Researcher: A helix on the target, a KTSC domain-containing protein from Sphingomonadales, presents a glutamate to three hydrogen-bonding side chains of an antibody Fv.

The target is: MPQAGLTMLGENFVSSAIASGRYHLASCRMSLMFTSGRSFDFCHVPLRIWEGLCAAPSKGRYYNQFIRDKFNCR

The starting Fv is: VH: QVQLVESGGGLIQPGGSLRLSCAVSGFTISNLITTWVRQAPGKGLEWVSVIFGSGSTYYADSVVGRFTISRDNSKNTLYLQMNSLRAEDTAVYYCASSPFSGDSFPADKYWGQGTLVTVSS VL: DIQMTQSPSTLSASVGDRVTITCRASQSINSFLAWYQQKPGKAPKLLIYDASNLQSGVPSRFSGSGSGTEFTLTISSLQPDDFATYYCQQSLGSGFGTFGQGTKVDIK

The predicted pose of the binder on its target:
């Protein structure tokens, strides 16, 4: 089994808002591609947030409630 | 009201196996992030393993390859299969949980009372 | 993995004292830190989540502060009920759920 420091997680979503995401376990960095074609980077993202997005019935609603404006890399 | 009840602890010799259970009531287990946390006698808390609502699992380095976390959604029960037990695995084992969303994010709000595992010759 | 280091390991204080316990993370964890109280023979009890948010039912003499790598738990006026061991826990991700080693508070 890969250790957390070597693992990059990825998911293609069935969503009207968010097409896909990637999450780097060691750095806790997340990248989301929106269905508009734009991509955004997020920093210091808890693993629980990534797992919650993957499990959420509405990715867009989850994003707006738990991710939007909360994990600025700057 | 959410309740977590651990069972399956006991005395076992080194190299043995045990399976711990954590019965959950008051919340659907697939909507919780559920963890095993252990505490050796007179020592601090040590995270052991987690299973997310998605089914993804993660383990502490000290137990990877020996312990397996799982759940049975139909029984609303979390499990920890412990193989190749060592003296240093002696501890009280707690199950703890956090709702997927809400005010305790990200923190373990619900705890069981623990079950003692003693690994001794 | 993210190491969490608490200080002091033990302390003794009188009823009414202001008590401060610190927790340091080996790398930034933003605000993803919780504080727990544990009394002998009992499971831990959540006090503070997200570094500074007081859990429902926890007395207001408890407060948390900090972000990044340095965090504090403060008990503004120590009460007899506060005899316990206190743990911080990071929940950012790397080494998921790592706890500090604990701070034992003795009341004398």

How does it sit?

Modeller: VH surrounds that residue, Glu51, with Ser54, Ser56 and Tyr58, while VL covers His44 and Pro46. Numbering is sequential along each chain, and residues without VH or VL are the target's. All structures and changes in binding here are computed, not measured. Each step is compared with the parent sequence, the best so far.

Researcher: Would asparagine in place of VH Phe52, methionine in place of VL Ser91 and phenylalanine in place of VL Leu92 weaken binding?

Modeller: Yes, greatly, by prediction. No reliable pose emerges. VH Phe52 packs against Leu47, Arg48 and Glu51, which a small polar residue may cover poorly, but the three effects are inseparable.

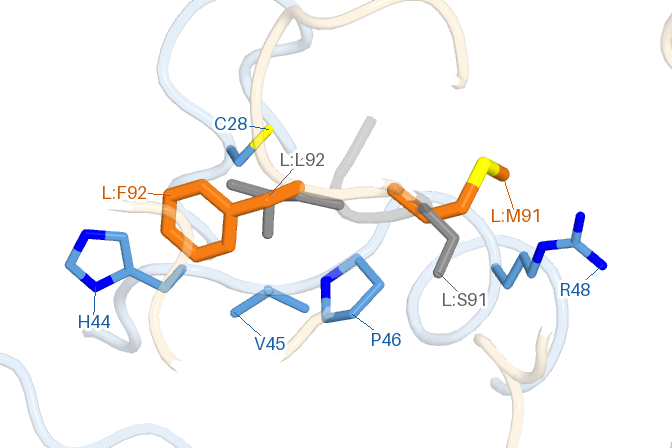
VL Phe92 and Met91 overlaid on the parent pose near Pro46 and Arg48, with old side chains gray, new ones orange and target residues blue. Here and below, any dashes link polar atoms that lie close in one sampled model; the description keeps to bonds found in a majority of the models.

Researcher: Is histidine in place of VL Asn30 likely to strengthen binding?

Modeller: No, it is probably neutral. Asparagine rests against His44, whereas histidine only grazes it, so that packing seems to matter little.

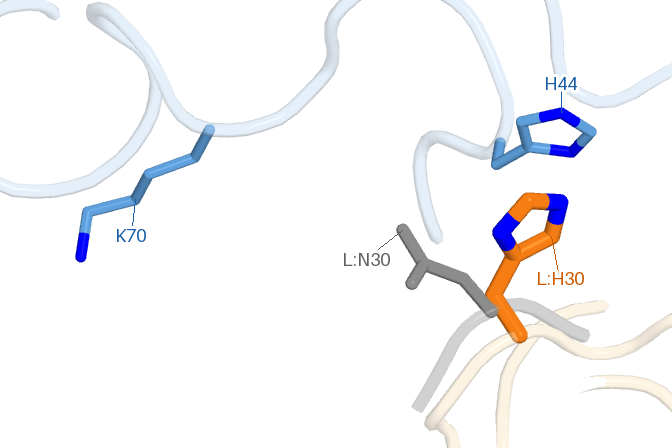
Histidine replacing VL Asn30, with His44 and Lys70.

Researcher: What are leucine in place of VH Phe52, proline in place of VH Tyr58 and lysine in place of VL Ser28 likely to do?

Modeller: Likely diminish binding sharply, leaving the pose uncertain. Two aromatic rings on Leu47 go, along with tyrosine's hydrogen bond to Glu51. These seem likelier causes than losing VL Ser28, which hardly reaches His44.

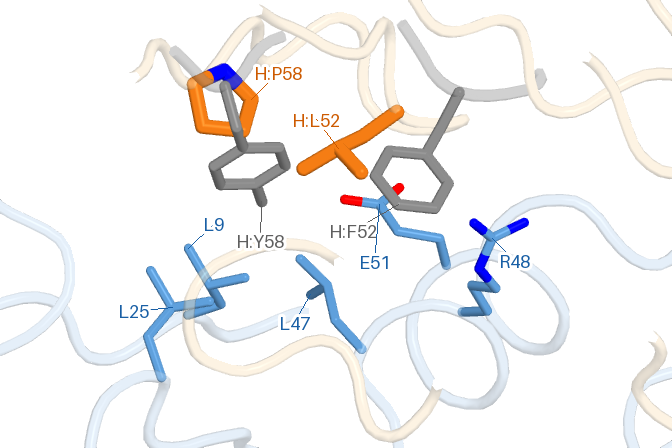
VH Leu52 and Pro58 overlaid on the parent pose near Leu47 and Glu51.

Researcher: With tyrosine in place of both VL Phe32 and VL Leu92, and alanine in place of VL Ser94, is affinity gained or lost?

Modeller: It is predicted to be lost. The first two parent residues flank Pro46, while the serine skims Leu25. Without a dependable pose, the contacts cannot say why.

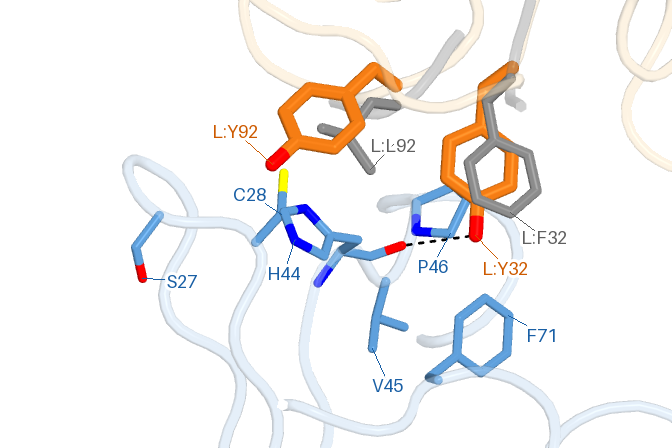
Tyrosines replacing VL Leu92 and Phe32, with His44, Pro46 and Phe71.

Researcher: True or false: tyrosine in place of VH Phe100, leucine in place of VL Asn30 and glutamine in place of VL Phe96 make a weaker binder.

Modeller: False; predicted binding barely shifts. The first two keep their contacts with Gly52 and His44. Glutamine gives up the packing on Leu47, perhaps offset by a new backbone hydrogen bond from VH Pro106 to Arg48.

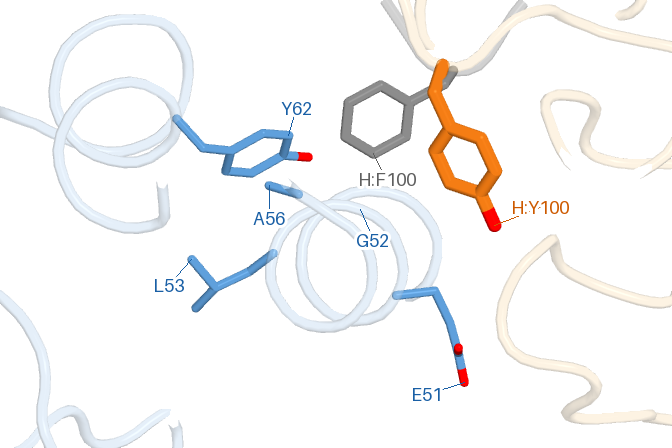
Tyrosine replacing VH Phe100, with Glu51 and Gly52.

Researcher: What's the outcome of histidine in place of VH Ser56, glutamate in place of VH Asp103 and tyrosine in place of VL Phe32?

Modeller: A predicted improvement, and all three enter the parent sequence. Histidine keeps the hydrogen bond to Glu51 and adds packing against it and Cys54; VH Tyr58 now packs on Glu51 too. The longer glutamate just reaches Arg48 and Phe66, while VL Tyr32 keeps Pro46 but loses Phe71. Enclosing Glu51 may help, though no mutation is isolated.

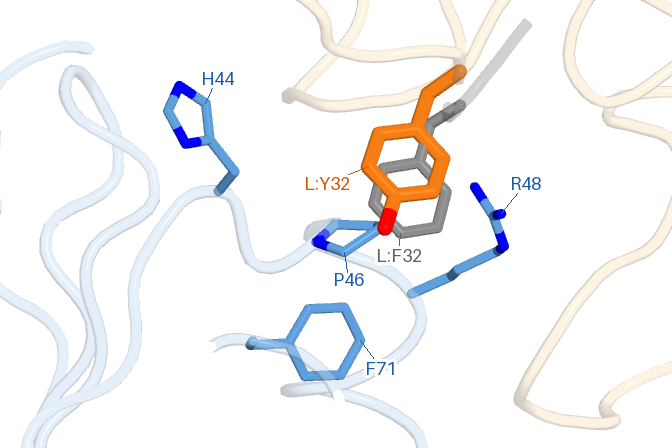
Tyrosine replacing VL Phe32, with Pro46, Arg48 and Phe71.

Researcher: Would glycine in place of VH Tyr58, lysine in place of VL Tyr32 and isoleucine in place of VL Leu92 bind less well?

Modeller: Yes, far less well in the model, with no trustworthy pose. Glycine removes a side chain spanning Leu25, Leu47 and Glu51, and both residues flanking Pro46 change, so either chain could be responsible.

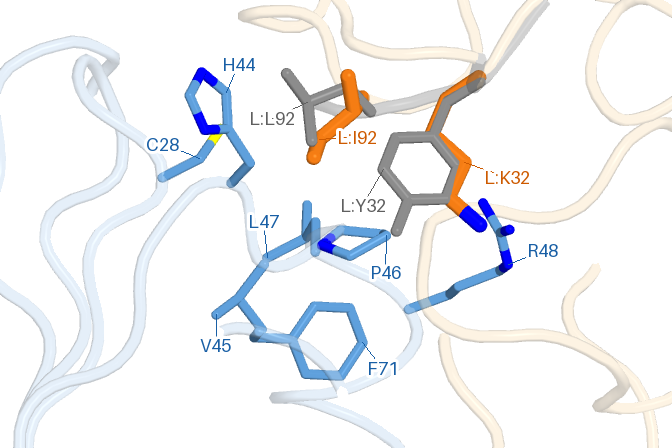
VL Ile92 and Lys32 overlaid on the parent pose near Pro46 and Arg48.

Researcher: Are glutamate in place of VH Ser54, asparagine in place of VH Gly102 and glutamine in place of VL Asn30 likely to strengthen binding?

Modeller: No, they probably weaken it greatly, and the pose is unresolved. The serine hydrogen-bonds to Glu51, which another carboxylate could repel. Asparagine might also crowd Ile49, Tyr62 and Phe66.

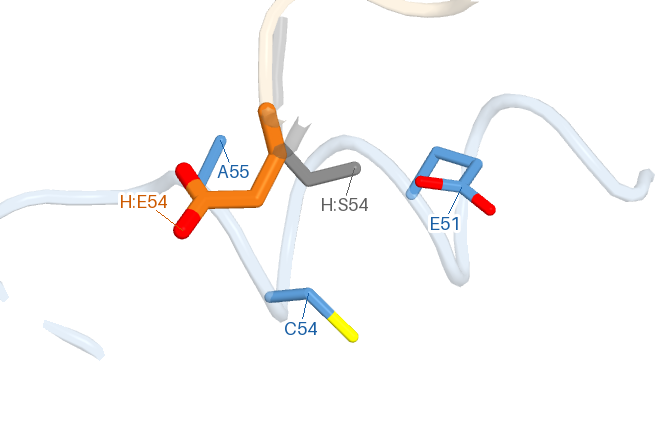
Glutamate replacing VH Ser54, with Glu51, Cys54 and Ala55.

Researcher: What's glutamine in place of VL Ser91 likely to do?

Modeller: Likely nothing. Both residues hydrogen-bond to Arg48 through their backbone, which may explain the tolerance.

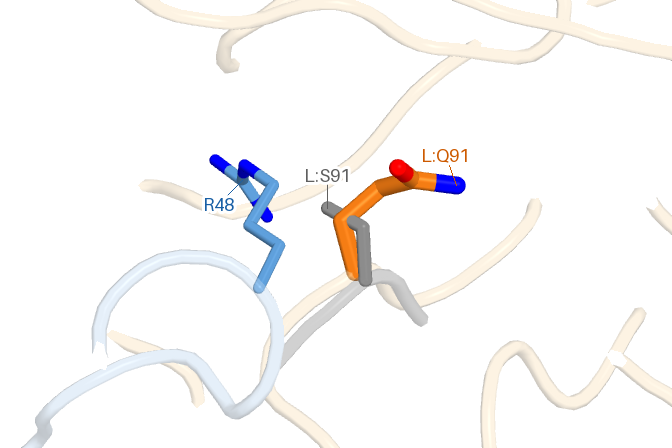
Glutamine replacing VL Ser91, with Arg48.

Researcher: Do valine in place of VH Phe52 and leucine in place of both VH Ser54 and VL Gly93 raise or lower affinity?

Modeller: Predicted affinity falls steeply, with no credible pose. Valine has less reach than the ring over Leu47 and Arg48, and leucine cannot replace serine's hydrogen bond to Glu51. Bulk beside Cys28 could contribute too.

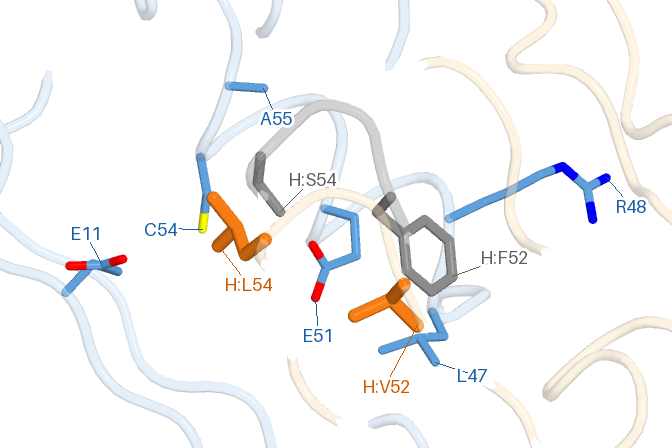
VH Leu54 and Val52 replacing serine and phenylalanine, with Leu47, Arg48 and Glu51.

Researcher: True or false: asparagine in place of VH His56, glutamate in place of VL Ser91 and tryptophan in place of VL Gly93 weaken binding.

Modeller: True, as modelled. Asparagine holds Glu51 but loses Cys54, and the backbone bond from VL position 91 to Arg48 disappears. Tryptophan's new packing on Cys28 apparently cannot compensate.

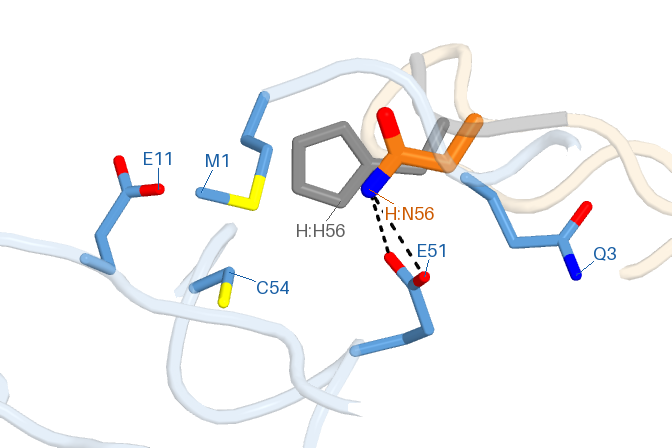
Asparagine replacing VH His56, with Glu11, Glu51 and Cys54.

Researcher: What comes of tyrosine in place of VH Phe100, aspartate in place of VH Glu103 and proline in place of VL Ser94?

Modeller: No meaningful predicted shift. Tyrosine trades packing on Glu51 for a hydrogen bond to its backbone, keeping Gly52 and Ala55. Aspartate still brushes Phe66, and proline rests on Leu25 as serine does.

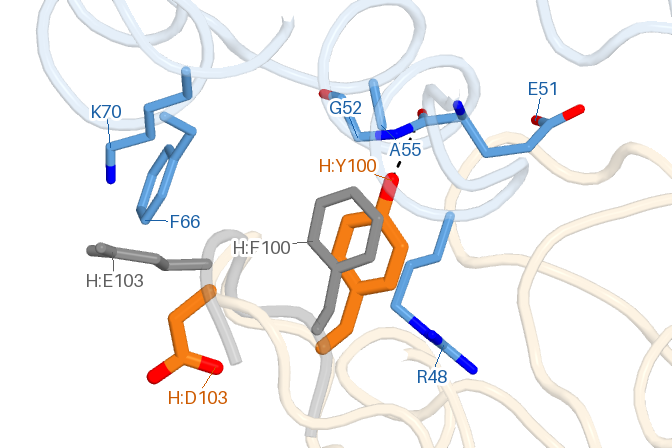
VH Tyr100 and Asp103 replacing phenylalanine and glutamate, with Glu51, Gly52 and Phe66.

Researcher: Would aspartate in place of VL Asn30 bind less well?

Modeller: No, it is predicted to bind better, and joins the parent sequence. It keeps the packing on His44 and adds a hydrogen bond, plausibly because a carboxylate is a good acceptor for an imidazole NH.

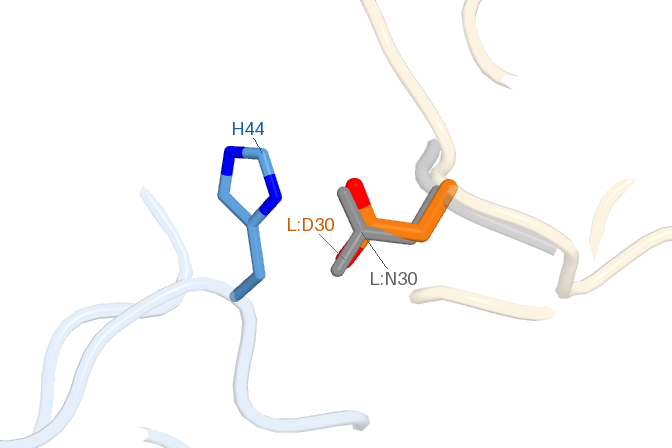
Aspartate replacing VL Asn30, with His44.

Researcher: Are proline in place of VH Gly53, histidine in place of VL Asp30 and tyrosine in place of VL Leu92 likely to strengthen binding?

Modeller: Yes, likely, and all three carry forward. Histidine packs on His44 without the hydrogen bond. Tyrosine preserves leucine's contacts with Cys28, His44 and Pro46 and its backbone bond to Leu47. Proline, like glycine, only grazes Ala55, but may stiffen CDR-H2. Elsewhere, VH His56 gains a hydrogen bond to Glu11 and VH Glu103 settles against Phe66. The credit cannot be divided, but the two VL tyrosines from the fourth step evidently can coexist.

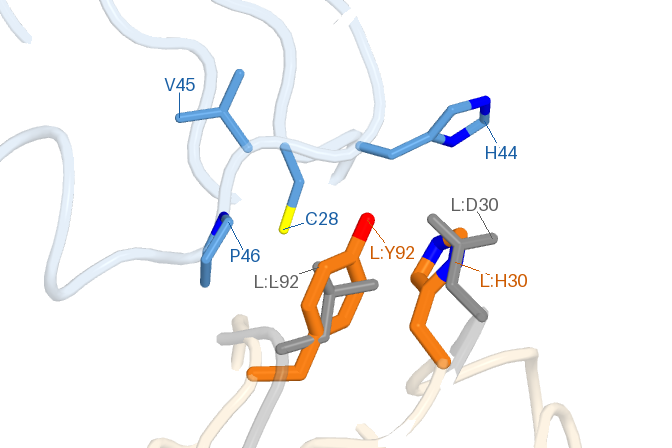
VL Tyr92 and His30 replacing leucine and aspartate, with Cys28, His44 and Pro46.

Researcher: What's leucine in place of VH Pro106 likely to do?

Modeller: Likely diminish binding. Packing on Arg48 gives way to a backbone hydrogen bond. VL His30 gains a bond to His44, but the new Glu11 and Phe66 contacts vanish. Proline's rigidity may help position CDR-H3.

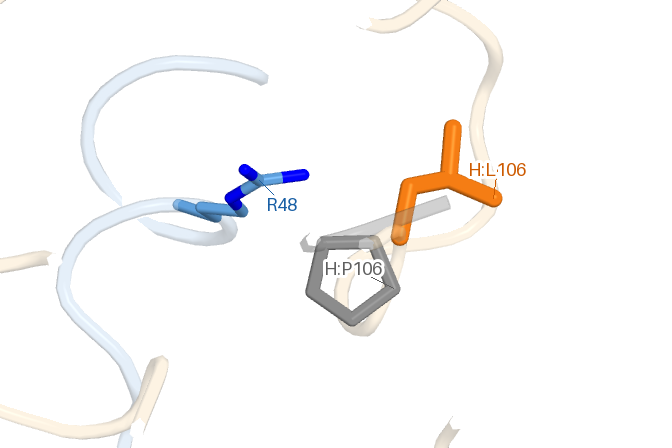
Leucine replacing VH Pro106, with Arg48.

Researcher: Does serine in place of VH Ala107 gain or lose affinity?

Modeller: It loses predicted affinity. Neither residue touches the target consistently, so the contacts offer no explanation.

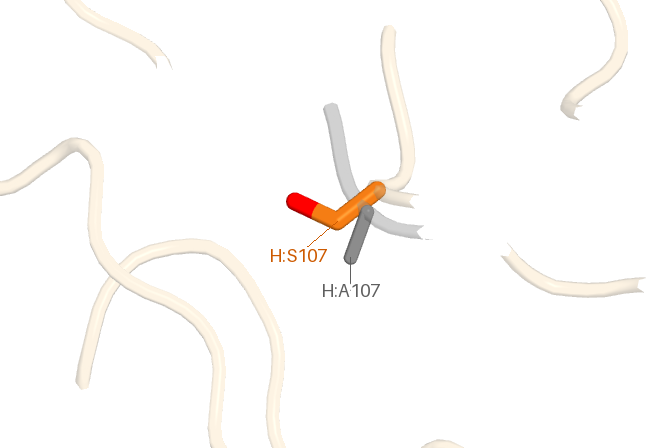
Serine replacing VH Ala107, with no target residue close enough to draw.

Researcher: True or false: isoleucine in place of both VH His56 and VH Gly102, with leucine in place of VH Tyr58, weakens binding.

Modeller: True, severely so in the prediction, and no pose is convincing. Aliphatic side chains cannot supply histidine's hydrogen bonds to Glu11 and Glu51, or tyrosine's to Glu51. Replacing the glycine may also crowd CDR-H3.

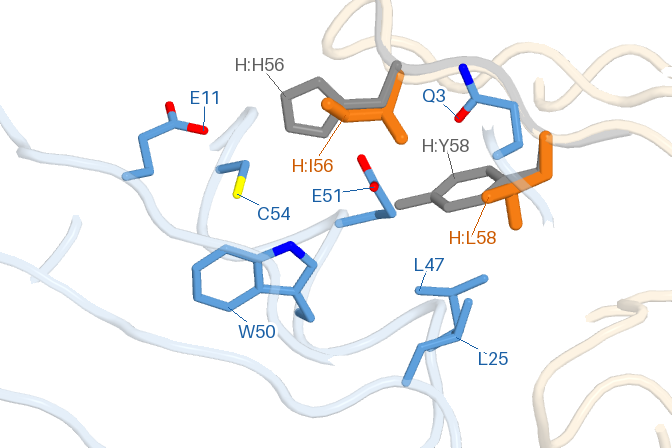
VH Ile56 and Leu58 overlaid on the parent pose near Glu11, Leu47 and Glu51.

Researcher: Which design comes out best?

Modeller: The one from the fourteenth step, with a confidently modelled interface and far better predicted binding than the start. It carries VH Pro53, His56 and Glu103, and VL His30, Tyr32 and Tyr92.

Its sequence is: VH: QVQLVESGGGLIQPGGSLRLSCAVSGFTISNLITTWVRQAPGKGLEWVSVIFPSGHTYYADSVVGRFTISRDNSKNTLYLQMNSLRAEDTAVYYCASSPFSGESFPADKYWGQGTLVTVSS VL: DIQMTQSPSTLSASVGDRVTITCRASQSIHSYLAWYQQKPGKAPKLLIYDASNLQSGVPSRFSGSGSGTEFTLTISSLQPDDFATYYCQQSYGSGFGTFGQGTKVDIK

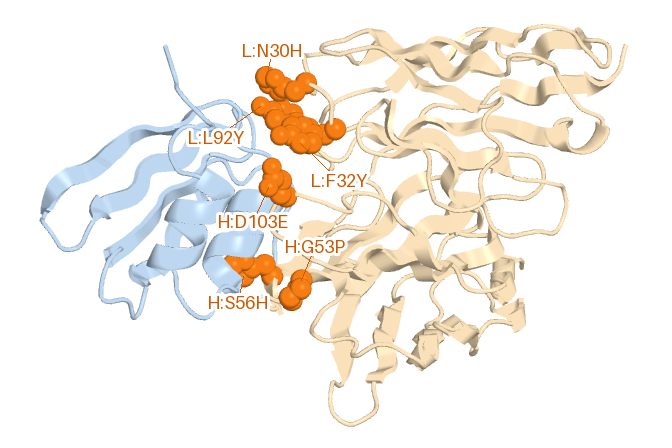
The final complex, with the target pale blue, the binder pale orange and side chains that differ from the start as orange spheres.

Researcher: What does this target want from a binder?

Modeller: The predictions favor hydrogen-bond donors around Glu51: serine, histidine and tyrosine at VH 54, 56 and 58, with the histidine also reaching Glu11. They favor aromatic cover over Leu47 and Arg48 from VH Phe52, and rings around Pro46 at VL 32 and 92. In CDR-H3, they favor keeping Pro106 and Ala107, and accommodate a glutamate at VH 103 that forms a salt bridge with Lys70. VL 30 accepts varied side chains, with aspartate helpful on its own, and VH 100 takes phenylalanine or tyrosine.

They disfavor replacing the Glu51 donors with acidic or aliphatic residues, shrinking VH Phe52 or Tyr58, and enlarging VH Gly102, though those warnings all rest on combined mutations.